Shaping a minibinder against an MD-2-related lipid-recognition protein

The starting design is a three-helix minibinder of 75 residues, set against an MD-2-related lipid-recognition domain-containing protein from Sophophora. Every structure and binding outcome here is computed, not measured.

Starting design: NEEEKQRDLVIVLALFYYEYASMLLAELAESPEELAENLKQLDKVMKRAMKNAKNPKEFKVAFQKALEEKIAEQQ

Target: MYFKHLVVLSFVFAAYQIVQITSRVELTNLKCIPLDKSFADFEYCRIKAVNRSYKYLALKVNLFKVPVTNVSINVSVLKRLNGYKPFLYNITFDACKFMSSKNTNPLIKYFYSFISEHSNMNHSCPYSHDLIVDKVSIEFLNHQLTEVLPVPEGDYAFYTSWYAYGKNRADVRIYATIT

Modelled complex:
């Protein structure tokens, strides 16, 4: 009987609509991995705790070979099971094309909305300055994520791999728990 | 354009629903034939839910309704 699995889907998604109202995101770790220090390195990369209720994401990248005119990014979401395993969304895109295009992929636009107003990267290529992301608060992340997506409870990792001129120059990995 | 923003969010949500539902069906499947048939039904549910949904809330309701209708048709 093939439809019994559709019944499982019905139950799961109905439950998620109820749970989504009460879900909360907590940032648990941030890892910045320079893969080619002659091209780019991290001046800082941290989650700052102002107090028990306020944490925010902050990082700065020094660029040593400017102007940068060619950037591709891979974004993927992993869920912690027995180790972090692929969960949802694995997408690679041309960042310079994205930043210059009027007609962009909705998923990429959604992911970018988490940092766009908290960075100095909100302009088209080329990039000839150090890159800064700052003050991405837990409150902002909760709003942006839980307004749309009924993400199941658990431990998640948001992996980004940054390529310039065909070579992986840095990885940024963001870890969160959804309760 | 707000209408365009809401439609973009429907696409993001639909992609999440499709990926997660496909993963669950793959984990539950006892044979490749069963998985293929369930994915075919999921595609029909997704198309019905996407047809006139203007925002994420409408999509969530439409998906649940389409899924329940599909289940009823196969009983």
């Amino acid at each position: 009987m093939y439809f019994k699995h559709l019944v499982v889907l019905s139950f799961v998604f109905a439950a998620y609509q109820i749970v989504q109202i009460t879900s909360r995101v907590e940032l648990t770790n941030l890892k910045c991995i320079p893969l080619d220090k002659s091209f780019a390195d991290f001046e800082y990369c941290r989650i700052k705790a102002v107090n028990r209720s306020y944490k925010y994401l902050a990082l700065k990248v020094n660029l040593f070979k400017v102007p940068v005119t060619n950037v591709s990014i891979n974004v993927s979401v992993l869920k912690r099971l027995n180790g972090y395993k692929p969960f949802l969304y694995n997408i690679t895109f041309d960042a310079c094309k994205f930043m210059s295009s009027k007609n962009t992929n909705p998923l990429i636009k959604y992911f970018y909305s988490f940092i766009s107003e908290h960075s100095n990267m909100n302009h088209s290529c080329p990039y000839s300055h150090d890159l800064i992301v700052d003050k991405v608060s837990i409150e902002f992340l909760n709003h942006q994520l839980t307004e749309v997506l009924p993400v199941p409870e658990g431990d998640y990792a948001f992996y980004t791999s940054w390529y310039a001129y065909g070579k992986n120059r840095a990885d940024v990995r963001i870890y969160a728990t959804i309760t | 354009n707000e209408e365009e923003k809401q439609r973009d969010l429907v696409i993001v949500l639909a992609l999440f629903y499709y990926e997660y539902a496909s993963m669950l069906l793959a984990e539950l499947a006892e044979s490749p034939e069963e998985l293929a048939e369930n994915l075919k039904q999921l595609d029909k549910v997704m198309k019905r839910a996407m047809k006139n949904a203007k925002n994420p809330k409408e999509f969530k309701v439409a998906f649940q309704k389409a899924l329940e209708e599909k289940i009823a048709e196969q009983q």

The binder's first helix runs from target P106 and K109, past a hydrophobic patch around target L88 and P150, to the target's N-terminal helix. Its second helix meets the target's N-terminal tip, and its third follows target residues F3 to Q20.

Each candidate mutates the template, meaning the best design so far. Residues belong to the binder unless marked as the target's.

1. Q: What do L28F, F63V and E68H do? L28 touches target H5 and V8, F63 rests on target F13, and E68 grazes target S10.

A: Predicted affinity is about the same, so the template stays. F28 keeps only target H5, V63 still meets target F13, and H68 has no lasting contact. The contact at 63 apparently doesn't require a ring.

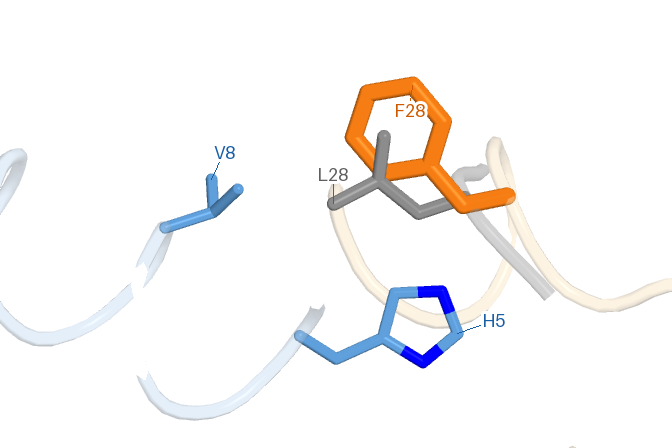
L28F beside target H5 and V8, with the old side chain gray, the new one orange and target residues blue. Dashes in these pictures mark polar contacts in a single prediction; the discussion ignores those that don't recur across predictions.

2. Q: How about L24I and E30R? L24 lies against target L9 and V12, while loop residue E30 has no regular partner on the target.

A: The candidate is predicted to bind about as well and is not adopted. I24 keeps the same partners and R30 stays free, which probably explains why even a charge reversal matters little.

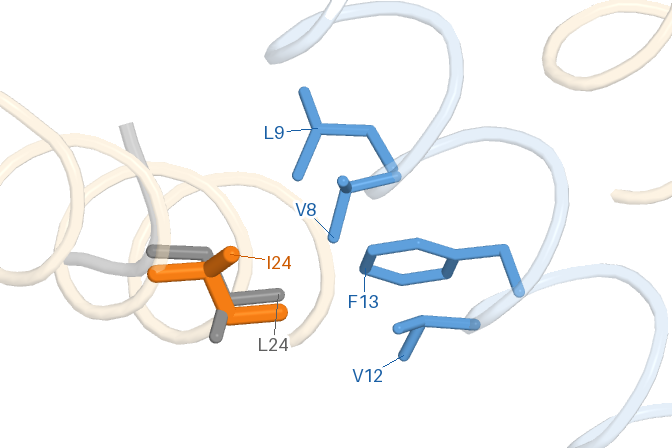
L24I with target V8, L9, V12 and F13.

3. Q: What follows from E19K and Y20L? E19 touches target L88. Y20 sits among target F13, Y16, F87 and P152, hydrogen-bonding to that tyrosine.

A: Predicted affinity increases, and this becomes the template. K19 hydrogen-bonds to the backbone of target L88 and leans on target L88 and Y89. L20 gives up the hydrogen bond but keeps its neighbors and adds target L88. Lysine can donate to a backbone carbonyl where glutamate cannot, and leucine suits a greasy pocket, so either may contribute.

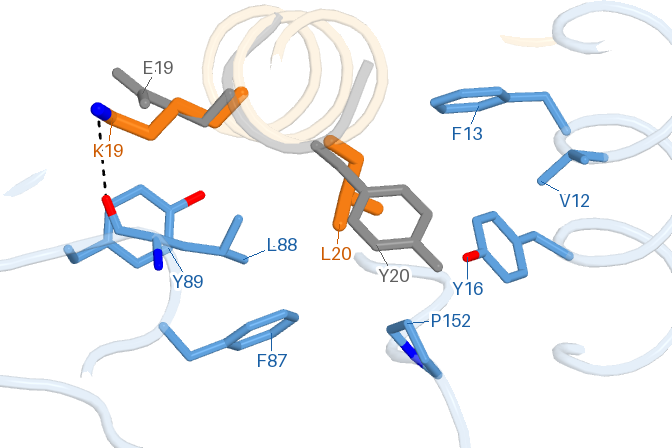
Y20L and E19K among target F13, Y16, F87, L88, Y89 and P152.

4. Q: Do S22A and V61A matter? Neither original residue holds a steady contact with the target.

A: Predicted binding is essentially unchanged, as is the template. Neither alanine engages the target, so these positions seem peripheral.

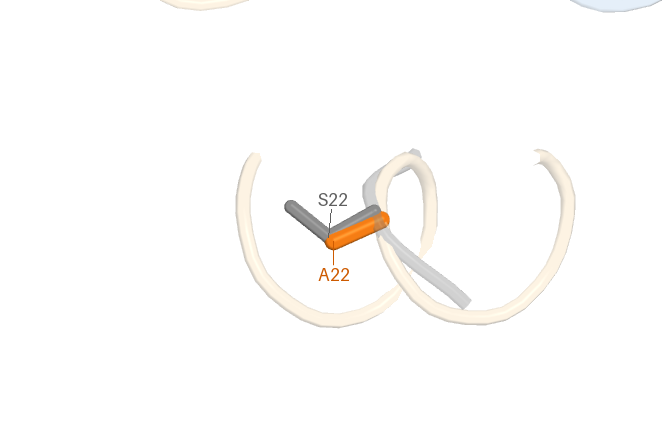
S22A, with no target residue near enough to draw.

5. Q: What happens with V12W and Y17L? V12 nestles against target P106, L107 and Y110. Y17 touches target F13 and P150 and hydrogen-bonds to target Q17.

A: This candidate is predicted to bind far worse and is dropped. It cannot be placed reliably on the target, so its contacts are unknown. Tryptophan may overfill the valine's site, and leucine lacks tyrosine's hydrogen-bonding hydroxyl.

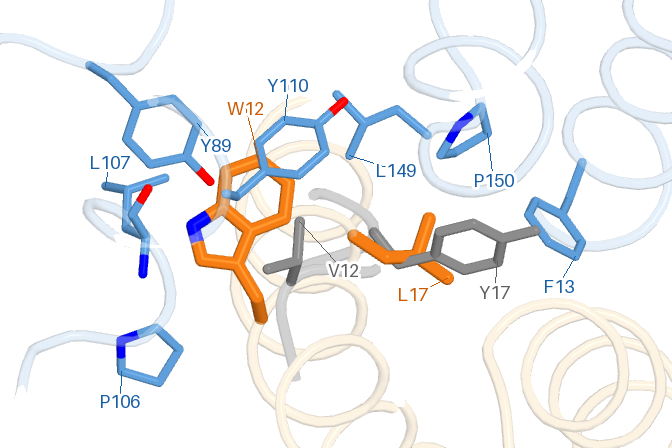
V12W and Y17L with target F13, P106, L107, Y110 and P150.

6. Q: How do D8V, I11T and L28V fare? D8 forms a salt bridge with target K109 and, like I11, touches target P106. L28 meets target H5 and V8.

A: Predicted affinity decreases sharply, and the template stands. Both V8 and T11 touch target P106, but valine meets target K109 without pairing its charge. V28 retains only target H5, and L20 loses target F13 and P152. The missing salt bridge is a plausible cause, though not an isolated one.

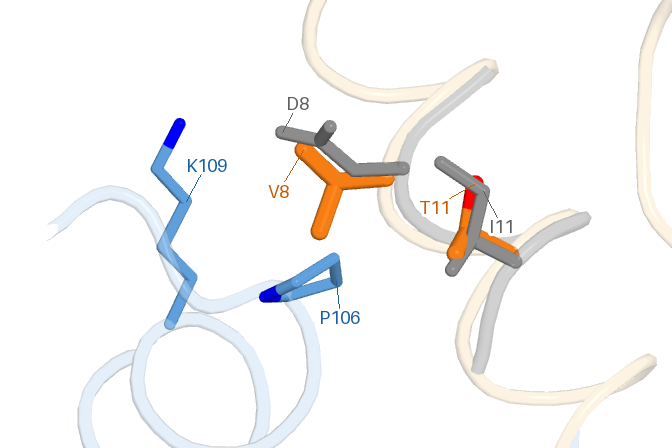
D8V and I11T beside target P106 and K109.

7. Q: What about E37L and Q74V? E37 rests against target Y2, and Q74 against target F3.

A: The pair is predicted to bind worse and is set aside. Both contacts persist, and L37 adds target F3. Farther off, K60 loses its hydrogen bond to target Q20, but the local contacts don't explain the decline.

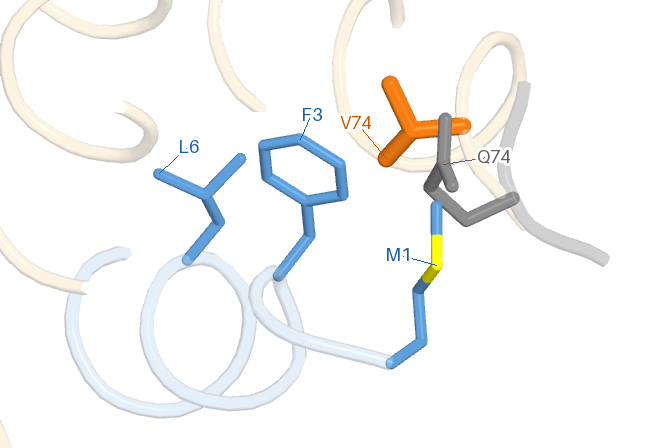
Q74V near target M1, F3 and L6.

8. Q: Where do K19F and Q41L lead? K19 touches target L88 and Y89, hydrogen-bonding to the former's backbone, and Q41 meets target L6.

A: Predicted affinity decreases, so neither is kept. L41 still meets target L6, while F19 only leans on target L88, and F16 loses target Y89. A phenyl ring cannot donate lysine's hydrogen bond, which may account for part of the loss.

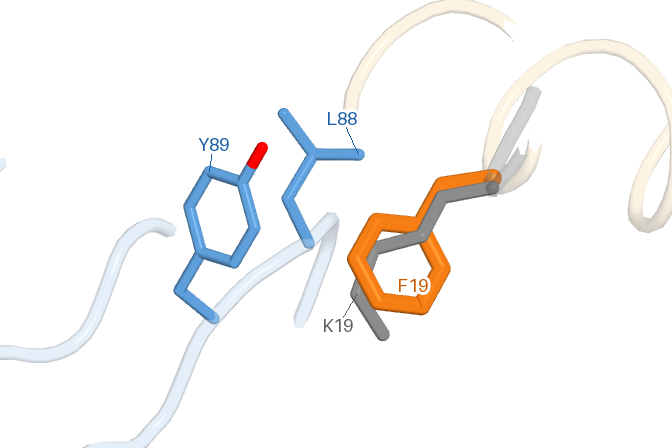
K19F beside target L88 and Y89.

9. Q: What comes of L28E and E37D? L28 contacts target H5 and V8, and E37 contacts target Y2.

A: Predicted affinity holds roughly level, leaving the template in place. E28 keeps target H5, the shorter D37 disengages, and N38 gains a hydrogen bond to target H5. The lost contacts may be minor, or offset by the gains.

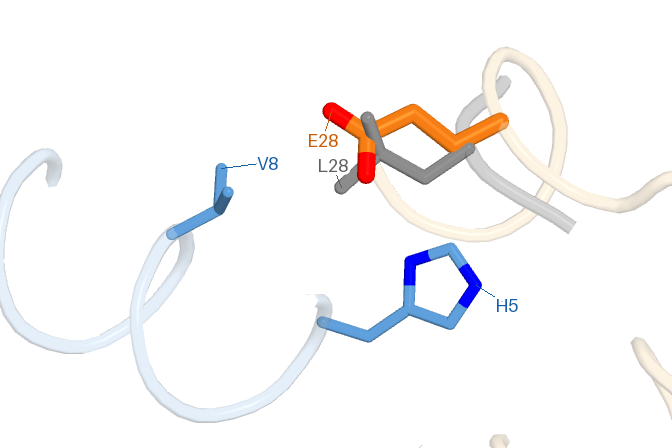
L28E with target H5 and V8.

10. Q: What is the effect of L13V, L24Y and L25M? L13 touches target L149, L24 touches target L9 and V12, and L25 touches target H5 and L9.

A: The trio is predicted to bind better and becomes the template. Each position keeps its partners, and Y24 also reaches target Y16, lying against it and forming a hydrogen bond. That longer reach is a likely benefit, although the three mutations aren't separated here.

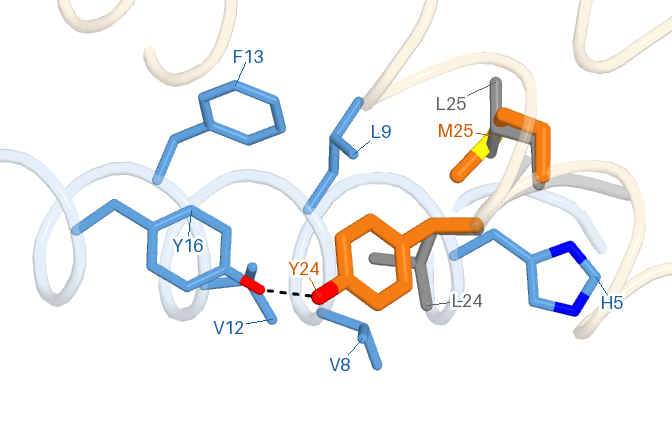
L24Y and L25M along target H5, L9, V12 and Y16.

11. Q: How does the design take I11V, L20F and M25V? I11 meets target P106, L20 sits among target F13, Y16, F87 and P152, and M25 covers target H5 and L9.

A: There is a large decrease in predicted affinity, and the candidate is discarded. V11 keeps its contact, but F20 loses target F87, V25 only skims its partners, and Y24 separates from target Y16. A rigid ring at 20 and a short branch at 25 may together unsettle the helix's fit.

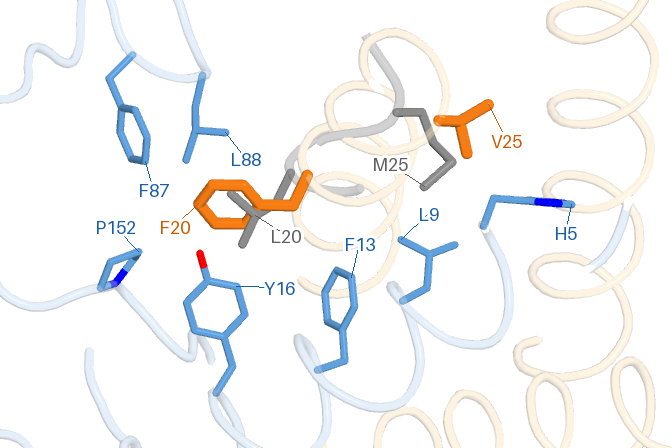
L20F and M25V with target H5, L9, F13, Y16, F87 and P152.

12. Q: What do Y24L and K60R bring? Y24 contacts target L9 and V12 and hydrogen-bonds to target Y16. K60 hydrogen-bonds with target Q17, Q20 and V148.

A: The design is predicted to bind worse, so the template remains. L24 no longer reaches target Y16, while R60 gains contact with target P150 but loses the bond to target Q20. This fits a useful role for tyrosine at 24, though arginine may share the blame.

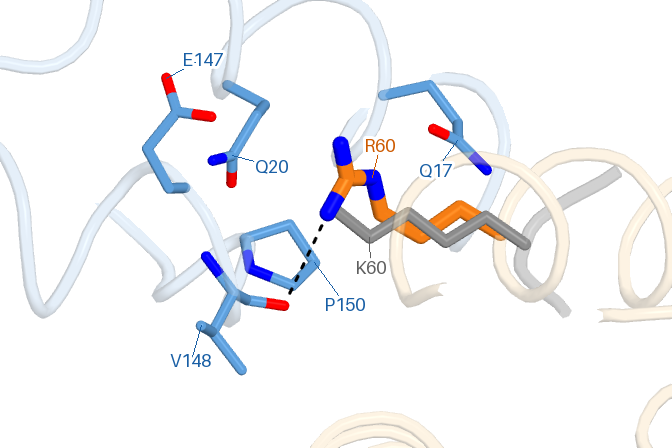
K60R among target Q17, Q20, V148 and P150.

13. Q: And L28V with L67Y? L28 lies against target H5 and V8, and L67 against target L9 and S10.

A: Predicted affinity decreases, and both are left behind. V28 loses target V8, while Y67 adds target L6. Elsewhere, Y24 loses target V12 and its hydrogen bond to target Y16, suggesting a shifted fit along the target helix.

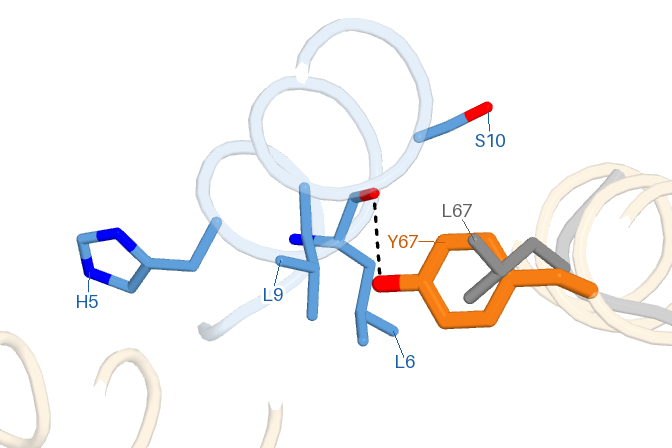
L67Y beside target H5, L6, L9 and S10.

14. Q: What happens with S22A and N38D? S22 has no stable target contact, and N38 touches and hydrogen-bonds to target H5.

A: This version is predicted to bind better and takes over as the template. A22 stays clear, D38 keeps the hydrogen bond, and E34 regains target Y2. A carboxylate may be a stronger partner for histidine. Since S22A accompanies no change in candidate 4, N38D is the likelier contributor, though it is never tested alone.

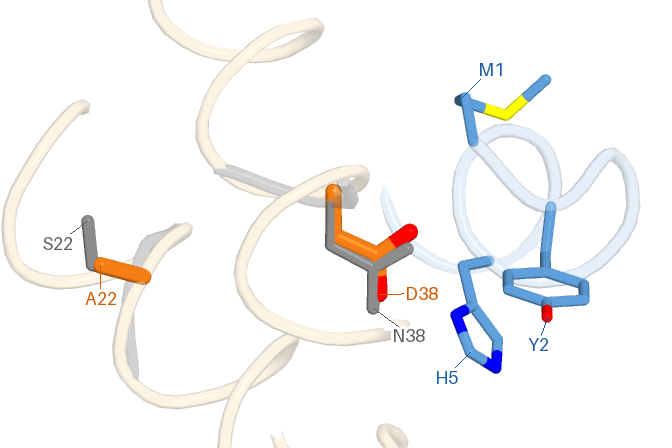
N38D and S22A with target M1, Y2 and H5.

15. Q: How do Y24F, Q41H and F63M compare? Y24 touches target V12 and hydrogen-bonds to target Y16, Q41 meets target M1, and F63 rests on target F13.

A: The candidate is predicted to bind worse and is not retained. F24 keeps both neighbors without the hydrogen bond, H41 moves to target Y2, and M63 stays on target F13. The missing hydroxyl is a reasonable suspect, but the other mutations could matter too.

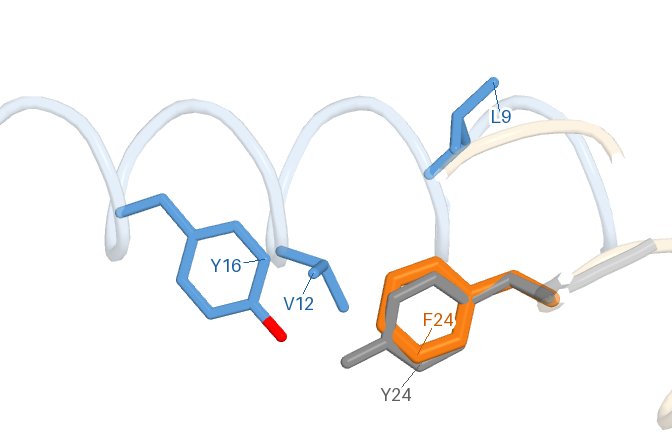
Y24F near target L9, V12 and Y16.

The best design overall is candidate 14, carrying L13V, E19K, Y20L, S22A, L24Y, L25M and N38D. It is predicted to bind far better than the start, with a confidently modelled interface.

Final design: NEEEKQRDLVIVVALFYYKLAAMYMAELAESPEELAEDLKQLDKVMKRAMKNAKNPKEFKVAFQKALEEKIAEQQ

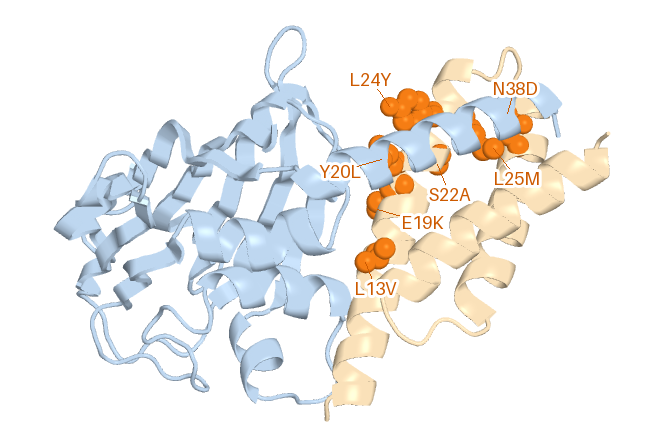
The final complex, with the target pale blue, the binder pale orange and side chains that differ from the start as orange spheres.

The predictions favor a hydrophobic face on the first helix: compact V12 against target P106 and Y110, aromatic F16 and Y17 around target P150, leucine at 20 among target F13, Y16 and F87, and methionine or leucine at 25 over target L9. On the third helix, F63, L67 and I71 extend that nonpolar surface.

Around it, they favor well-matched polar groups: aspartate at 8 for target K109, lysine at 19 for the backbone of target L88, tyrosine at 24 for target Y16, aspartate at 38 for target H5, and lysine at 60 for target Q20. Positions 22, 30, 61 and 68 appear tolerant.

The predictions disfavor candidates that remove those polar links, add bulk at 12 or 67, shorten 25, or make 37 and 74 hydrophobic. Because the mutations come in groups, each single-position preference remains an inference.